Sequence changes in a nanobody against the Tankvirus head-to-tail stopper

The target was the head-to-tail stopper from Tankvirus: MSTEVPVFPRDGLLGPIEVESVPKVVSAMALTEETADQVIAWIEGVRGLGAACRNSHNVGGNWVEQGIYVPAMPPLKEGQEHTPYSSGIVPAAFGQWIIRGIEDEFYPCDVEVFAKSYRGRSGS

The starting nanobody, numbered sequentially along its chain, was: QVQLVESGGGLVRPGGSLRLSCAASGSNFRFPLMGWYRQAPGKQRELVARISSTGSTEYADSVKGRFTISRDNAKNAVYLQMNSLKPEDTAVYYCNADRYILERNEYWGQGTQVTVSS

Predicted starting complex, target first:
Amino acid sequence: MSTEVPVFPRDGLLGPIEVESVPKVVSAMALTEETADQVIAWIEGVRGLGAACRNSHNVGGNWVEQGIYVPAMPPLKEGQEHTPYSSGIVPAAFGQWIIRGIEDEFYPCDVEVFAKSYRGRSGS
Amino acid sequence: QVQLVESGGGLVRPGGSLRLSCAASGSNFRFPLMGWYRQAPGKQRELVARISSTGSTEYADSVKGRFTISRDNAKNAVYLQMNSLKPEDTAVYYCNADRYILERNEYWGQGTQVTVSS
Repeated sequence: MSTEVPVFPRDGLLGPIEVESVPKVVSAMALTEETADQVIAWIEGVRGLGAACRNSHNVGGNWVEQGIYVPAMPPLKEGQEHTPYSSGIVPAAFGQWIIRGIEDEFYPCDVEVFAKSYRGRSGS
Repeated sequence: QVQLVESGGGLVRPGGSLRLSCAASGSNFRFPLMGWYRQAPGKQRELVARISSTGSTEYADSVKGRFTISRDNAKNAVYLQMNSLKPEDTAVYYCNADRYILERNEYWGQGTQVTVSS
């Protein structure tokens, strides 16, 4: 069992290294047309009002629903200003899992990738 | 161009009611937040109420229980039902729609006057 965390280099460029993740317990919600508002409310409870919203647009008087937008970057630290890249807003489609990362980033994950990467836990 | 158009302001006696409306024109997308702010003469603009696209709300303490915010996502519109109005509610009320997460892009209406007086 490795106990050593690779040291971030201060000088020079390094090529790719092989690492393996430390297992973490995270939360996920399935994104469907039925759950979309609940997923948005979940994200807003963590990131604040307006942190997620439906990805919808009006075409000739009809709304077309494609999923939601989620904030895929961690929250800004206190005192930091927004930039165009600060939130990392990304589209998430119906039929994907939404994962709450360990730094409160929220991101989509395809069903097939989720099945390979995650297991349920007792009592959850 | 996106434009916010307010309506429904006016003069009303204490204890009366008004309903403010605001519609966003020129936009074919939804806003994560819409809301109402107010500014009385000589004071700073303050939040009155805001509502997320899913209906979650936030109110200033001074209006809780008297004012109700709602929105119509199909019309891209937001409403403020103001009941039990008091003279201290007298202000210009501004509609706000915020998309700052994506573009740091918020929009303001020109304001509608609400006057509560005997």

Structures and outcomes were computed rather than measured, with each replacement's effect inferred from how a model rated the predicted interface.

Step 1. The nanobody received four replacements: proline 32 to serine, leucine 33 to phenylalanine, threonine 54 to serine and isoleucine 101 to proline. The modelled interaction got weaker. In CDR1, Pro32 had rested on target Gly50 and Cys53, and Leu33 on target Leu49 and Gly50. Thr54 in CDR2 had met target Asp37 and Ile40, and Ile101 in CDR3 target Ala51 and Ile89. The variant could not be placed reliably, leaving the cause open.

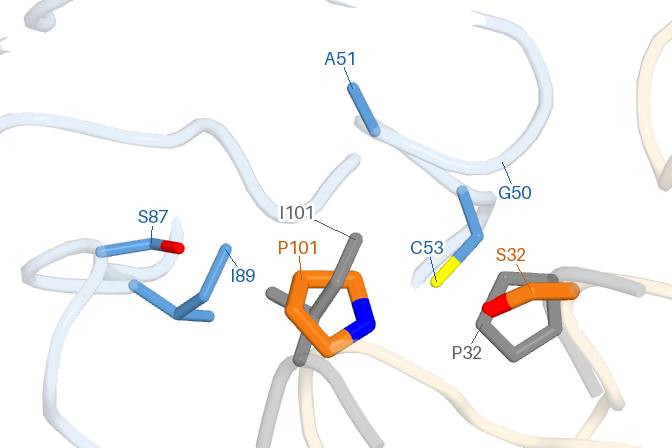
Isoleucine 101 to proline and proline 32 to serine near target Gly50, Cys53 and Ile89, with old side chains gray, new ones orange and target residues blue. Dashes in these pictures mark polar contacts in a single prediction; the discussion ignores those that don't recur across predictions.

Step 2. Changing phenylalanine 29 to tyrosine, arginine 30 to serine, proline 32 to methionine and serine 52 to methionine was predicted to weaken binding greatly. Arg30 had lain against target Ser56 and Trp63 and formed a salt bridge with Glu65, while Ser52 in CDR2 hydrogen-bonded to target Glu44. Both polar links were probably lost, though the new arrangement was uncertain.

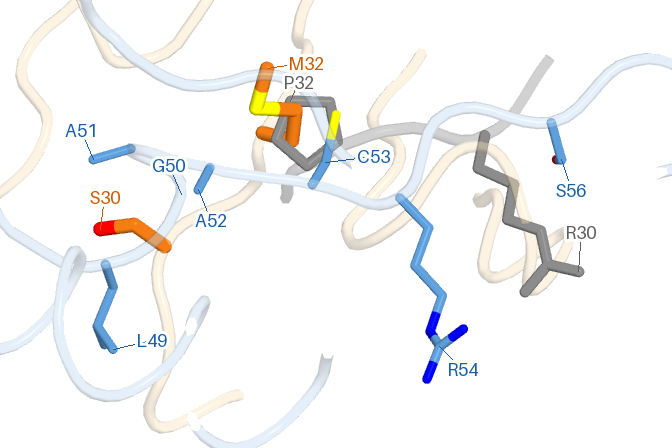
Proline 32 to methionine and arginine 30 to serine near target Gly50, Cys53 and Ser56.

Step 3. With phenylalanine 29 to leucine, leucine 33 to aspartate, isoleucine 101 to lysine and leucine 102 to alanine, the nanobody ranked far lower. No dependable complex emerged. Phe29 and Leu102 had made little contact, but putting charges where Leu33 and Ile101 met nonpolar target surface may have been costly.

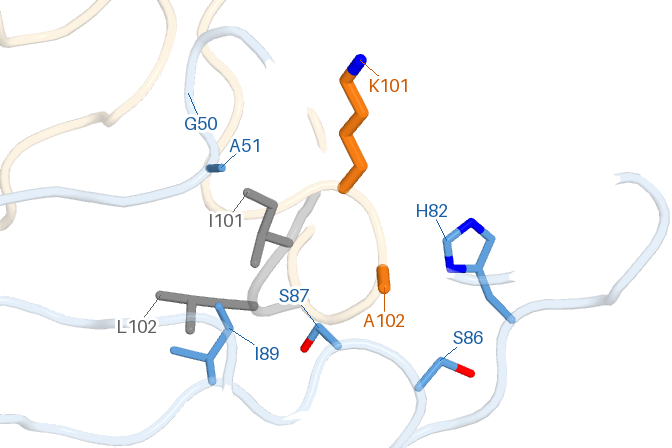
Isoleucine 101 to lysine and leucine 102 to alanine near target Ala51, Ser87 and Ile89.

Step 4. A single replacement, glutamate 103 to tyrosine, left predicted binding about the same. This CDR3 position had lacked a steady partner, and the new ring reached target Pro84. That contact brought no evident benefit, so the starting nanobody remained the parent sequence.

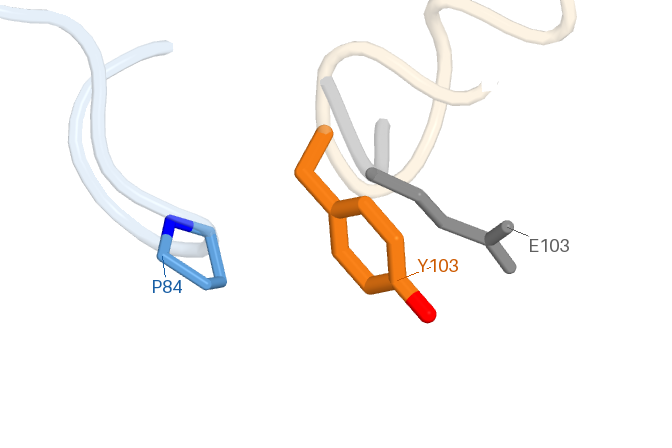
Glutamate 103 to tyrosine beside target Pro84.

Step 5. Proline 32 to alanine, alone, had a strongly negative predicted effect. Proline had sat against target Gly50 and Cys53, and the variant found no convincing orientation. Proline restricts the backbone, so in this parent sequence it may have helped hold CDR1 in shape.

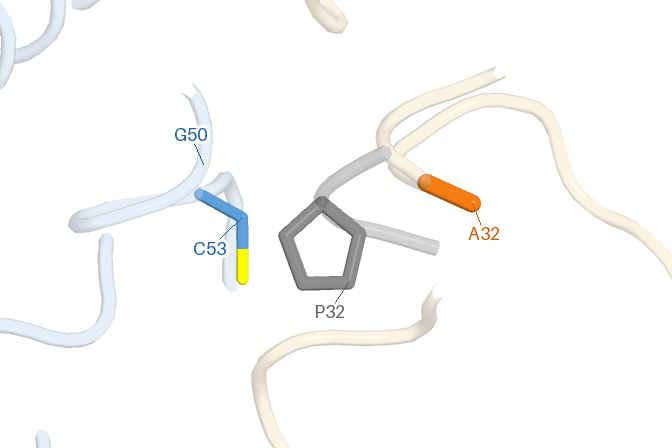
Proline 32 to alanine beside target Gly50 and Cys53.

Step 6. Next came phenylalanine 29 to leucine, serine 52 to glycine, serine 53 to arginine and isoleucine 101 to arginine. The modelled interaction got much weaker, with no trustworthy geometry. Glycine removed the hydroxyl available to target Glu44, and the long, charged arginines may have fitted poorly near target Ala52 and Ile89.

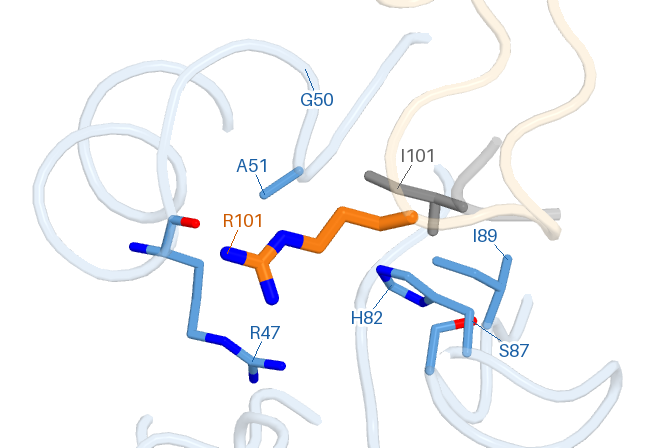
Isoleucine 101 to arginine, overlaid on the parent's pose, near target Ala51 and Ile89.

Step 7. Together, arginine 30 to proline, threonine 54 to isoleucine, aspartate 98 to glutamate and glutamate 103 to tyrosine were predicted to strengthen binding, and this became the parent sequence. Ile54 kept target Asp37 and Ile40 and added Ala41 and Glu44, suggesting that a larger nonpolar group covered this helix better. Pro30 retained target Trp63 but gave up the salt bridge. Tyr103 met target Thr83 and Pro84, Glu98 had no lasting contact, and nanobody Ser56 gained a hydrogen bond to target Glu44. No one replacement could take the credit.

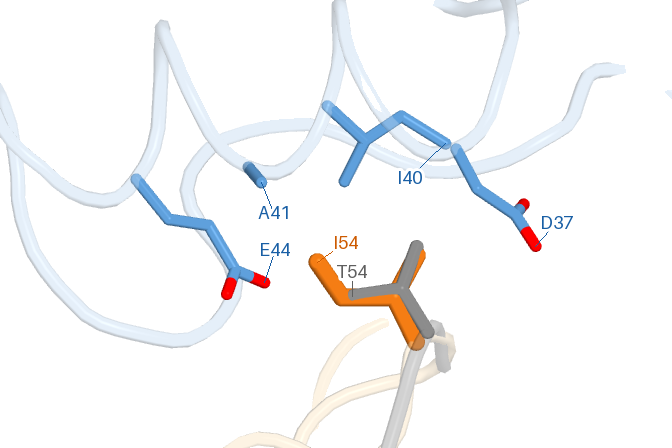
Threonine 54 to isoleucine beside target Asp37, Ile40, Ala41 and Glu44.

Step 8. After changing serine 52 to proline, the nanobody was predicted to bind far more weakly. Its placement was unresolved, but proline has neither a hydroxyl nor a backbone NH to donate to target Glu44, and it could also have distorted CDR2.

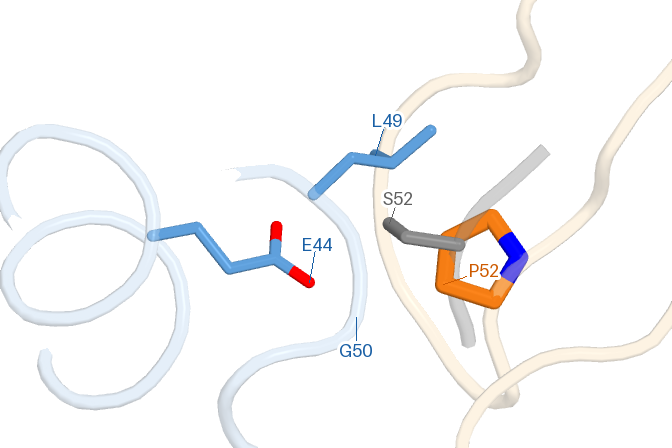
Serine 52 to proline near target Glu44, Leu49 and Gly50.

Step 9. A variant combining phenylalanine 29 to valine, proline 30 to asparagine, leucine 33 to phenylalanine and tyrosine 103 to phenylalanine ranked much lower. It altered the residues lying on target Trp63, Leu49 and Pro84 all at once. Without a reliable structure, their contributions could not be separated.

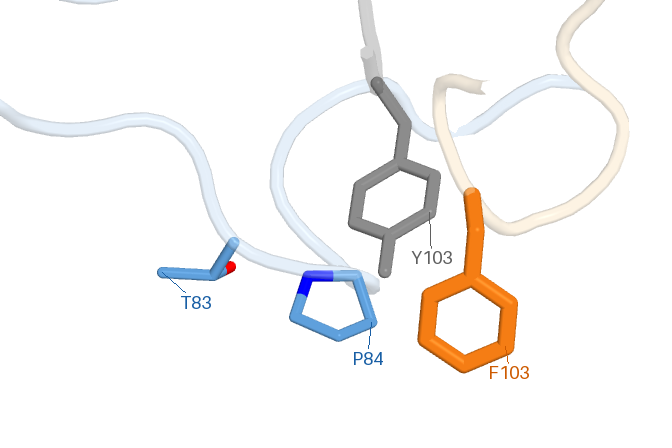
Tyrosine 103 to phenylalanine, overlaid on the parent's pose, beside target Thr83 and Pro84.

Step 10. For leucine 33 to histidine, serine 52 to threonine, serine 53 to tyrosine and tyrosine 103 to arginine, the predicted effect was sharply negative. The new contacts were uncertain. Polar histidine may have suited target Leu49 poorly, and tyrosine may have lacked room where Ser53 had grazed target Ala52 and Cys53.

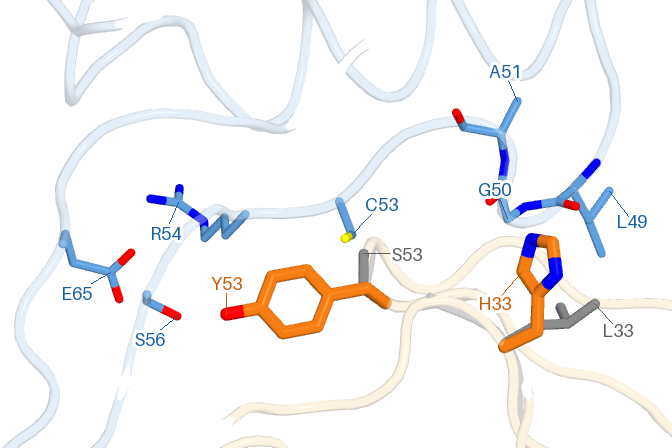
Serine 53 to tyrosine and leucine 33 to histidine, overlaid on the parent's pose, near target Leu49, Gly50 and Cys53.

Step 11. The replacements were serine 56 to arginine, tyrosine 100 to valine, isoleucine 101 to glycine and glutamate 106 to glycine. The modelled interaction got stronger, and all four were carried forward. Arg56 in CDR2 lay along target Glu44 and Leu49, exchanging serine's hydrogen bond to Glu44 for a salt bridge. Val100 in CDR3 settled against target Tyr69 and Ile89, whereas tyrosine had held no steady contact. Charge pairing and nonpolar packing plausibly both helped. Position 101 still only brushed target Ile89, and 106 stayed unengaged. Elsewhere, Ser52 gained target Leu49 and Tyr103 lost target Thr83.

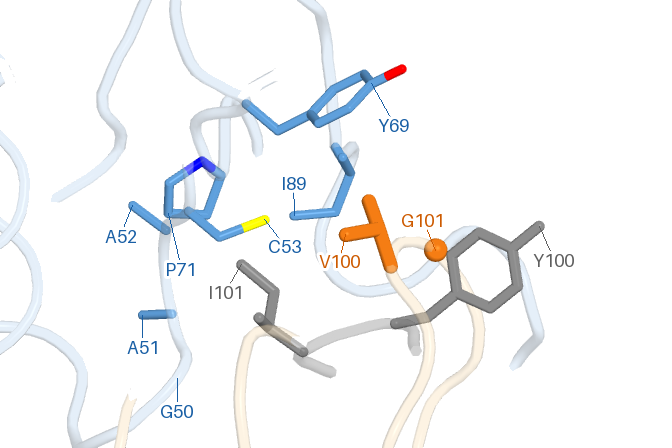
Tyrosine 100 to valine and isoleucine 101 to glycine near target Tyr69 and Ile89.

Step 12. Changing phenylalanine 29 to leucine, serine 52 to threonine, serine 53 to threonine and isoleucine 54 to tyrosine was predicted to weaken binding severely. No clear binding mode remained. Enlarging three consecutive CDR2 residues may have crowded the target helix around Ile40 and Glu44.

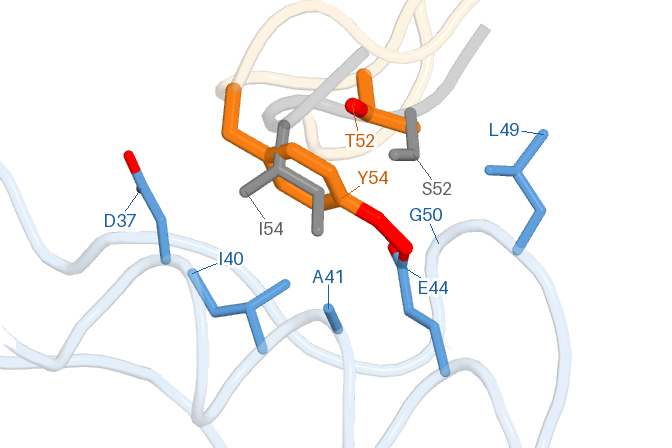
Isoleucine 54 to tyrosine and serine 52 to threonine near target Asp37, Ile40 and Glu44.

Step 13. Leucine 33 to aspartate, by itself, ranked far lower. Leucine had covered target Leu49 and Gly50, while aspartate only skimmed Gly50, and Arg56 lost its salt bridge to target Glu44. A carboxylate seemed both to mismatch this nonpolar patch and to unsettle the neighbouring charge pair.

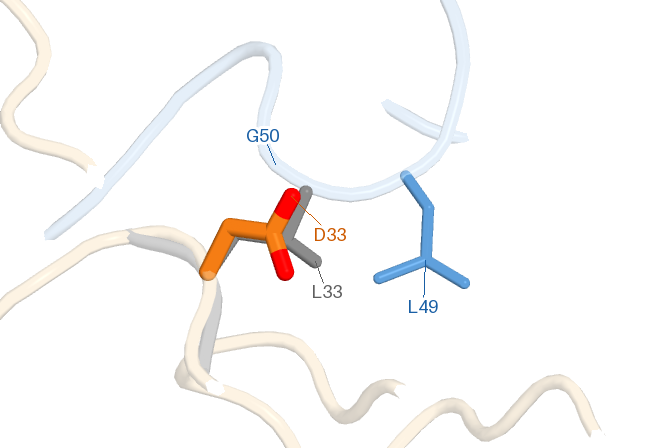
Leucine 33 to aspartate beside target Leu49 and Gly50.

Step 14. With serine 52 to isoleucine, the modelled interaction became much weaker. Serine had bonded to target Glu44 while touching Leu49. The variant's position was unclear, but isoleucine's bulk and missing hydroxyl suggested that this site needed a small hydrogen-bond donor.

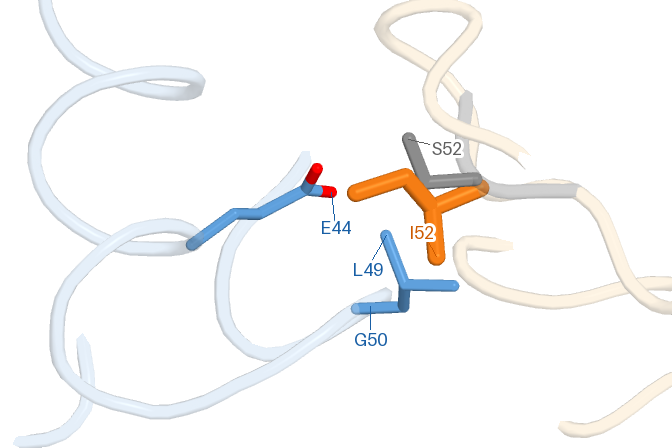
Serine 52 to isoleucine, overlaid on the parent's pose, near target Glu44 and Leu49.

Step 15. Isoleucine 54 to leucine, arginine 56 to glycine, glutamate 58 to tyrosine and tyrosine 103 to phenylalanine had a large negative predicted effect. Leu54 no longer reached target Glu44, and Gly56 lost the salt bridge to it, a plausible joint cause. Position 58 stayed at the fringe of target Leu49, while the ring at 103 moved from target His82 to Pro84.

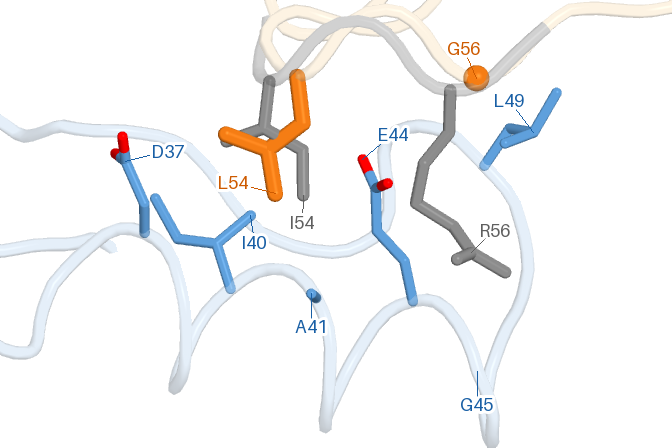
Isoleucine 54 to leucine and arginine 56 to glycine near target Ile40, Glu44 and Leu49.

Step 16. Proline 32 to alanine was tried on the current parent sequence. The variant was predicted to bind more tightly and was kept. Ala32 preserved the contacts with target Gly50 and Cys53, Pro30 gained target Cys53, and Val100 gained target Ala52 and Cys53, although Ser52 lost target Leu49. This reversed step 5. Perhaps the intervening replacements now supported the interface, so a smaller residue could let its neighbours close in.

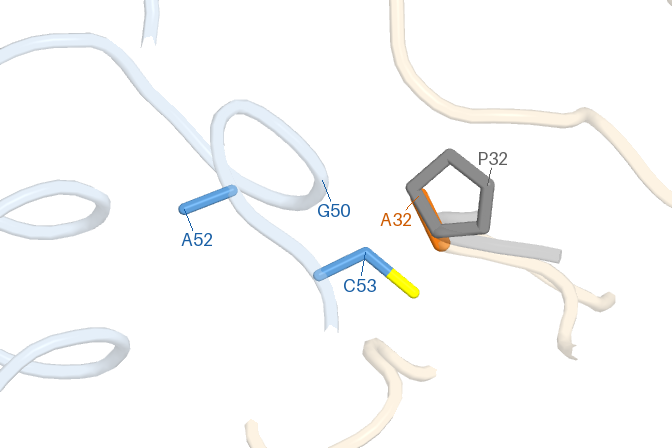
Proline 32 to alanine beside target Gly50, Ala52 and Cys53.

Step 17. With phenylalanine 31 to methionine, serine 52 to aspartate, leucine 102 to phenylalanine and tyrosine 103 to aspartate, the design ranked much lower and could not be positioned with confidence. In the parent sequence, Leu102 had lain on target Ser86 and Ser87, and Tyr103 across target His82, Thr83 and Pro84. That packing may have suffered, and Asp52 may have repelled target Glu44.

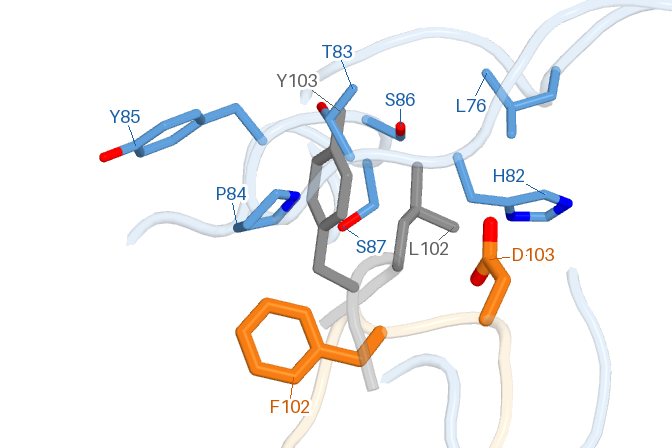
Leucine 102 to phenylalanine and tyrosine 103 to aspartate near target His82, Pro84 and Ser87.

Step 18. Proline 30 to valine, leucine 33 to phenylalanine, glutamate 58 to serine and valine 100 to threonine were predicted to weaken binding greatly. Val30 lost target Cys53, Phe33 lost target Gly50, and Thr100 kept only target Ile89, while position 58 remained marginal. The central packing had thinned, possibly in part because threonine put a hydroxyl where valine had offered a methyl group.

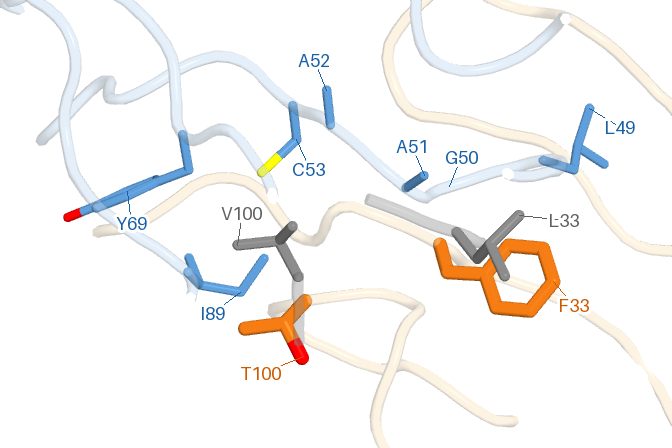
Valine 100 to threonine and leucine 33 to phenylalanine near target Leu49, Cys53, Tyr69 and Ile89.

The best design combined steps 7, 11 and 16 and ranked far higher than the start, with a confidently predicted interface. Its sequence was: QVQLVESGGGLVRPGGSLRLSCAASGSNFPFALMGWYRQAPGKQRELVARISSIGRTEYADSVKGRFTISRDNAKNAVYLQMNSLKPEDTAVYYCNAERVGLYRNGYWGQGTQVTVSS

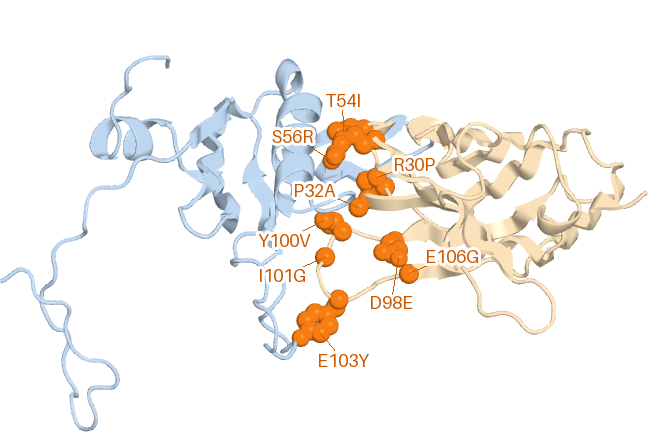
The final complex, with the target pale blue, the nanobody pale orange and side chains differing from the start as orange spheres.

Against the target helix, the predictions favored a nonpolar isoleucine at nanobody position 54 and two partners for target Glu44: the small hydroxyl of Ser52 and the positive charge of Arg56. Over the target stretch from Leu49 to Cys53, they favored nonpolar Pro30, Ala32, Leu33 and Val100, the last also reaching target Tyr69 and Ile89. Leu102 and aromatic Tyr103 covered the target loop from His82 to Ser87. Unchanged Asn28 and framework Ala74 made backbone hydrogen bonds to target Asn58 and Trp63, respectively, and framework Asn76 leaned on that tryptophan.

The predictions disfavored replacing Ser52 or putting a negative charge at 33. Variants with rings at 33, larger residues at 53 or glycine at 56 also ranked lower, although these, like most of the retained replacements, were only tried in groups. Alanine at 32 was favored only after the surrounding interface had changed, so its predicted value depended on the parent sequence.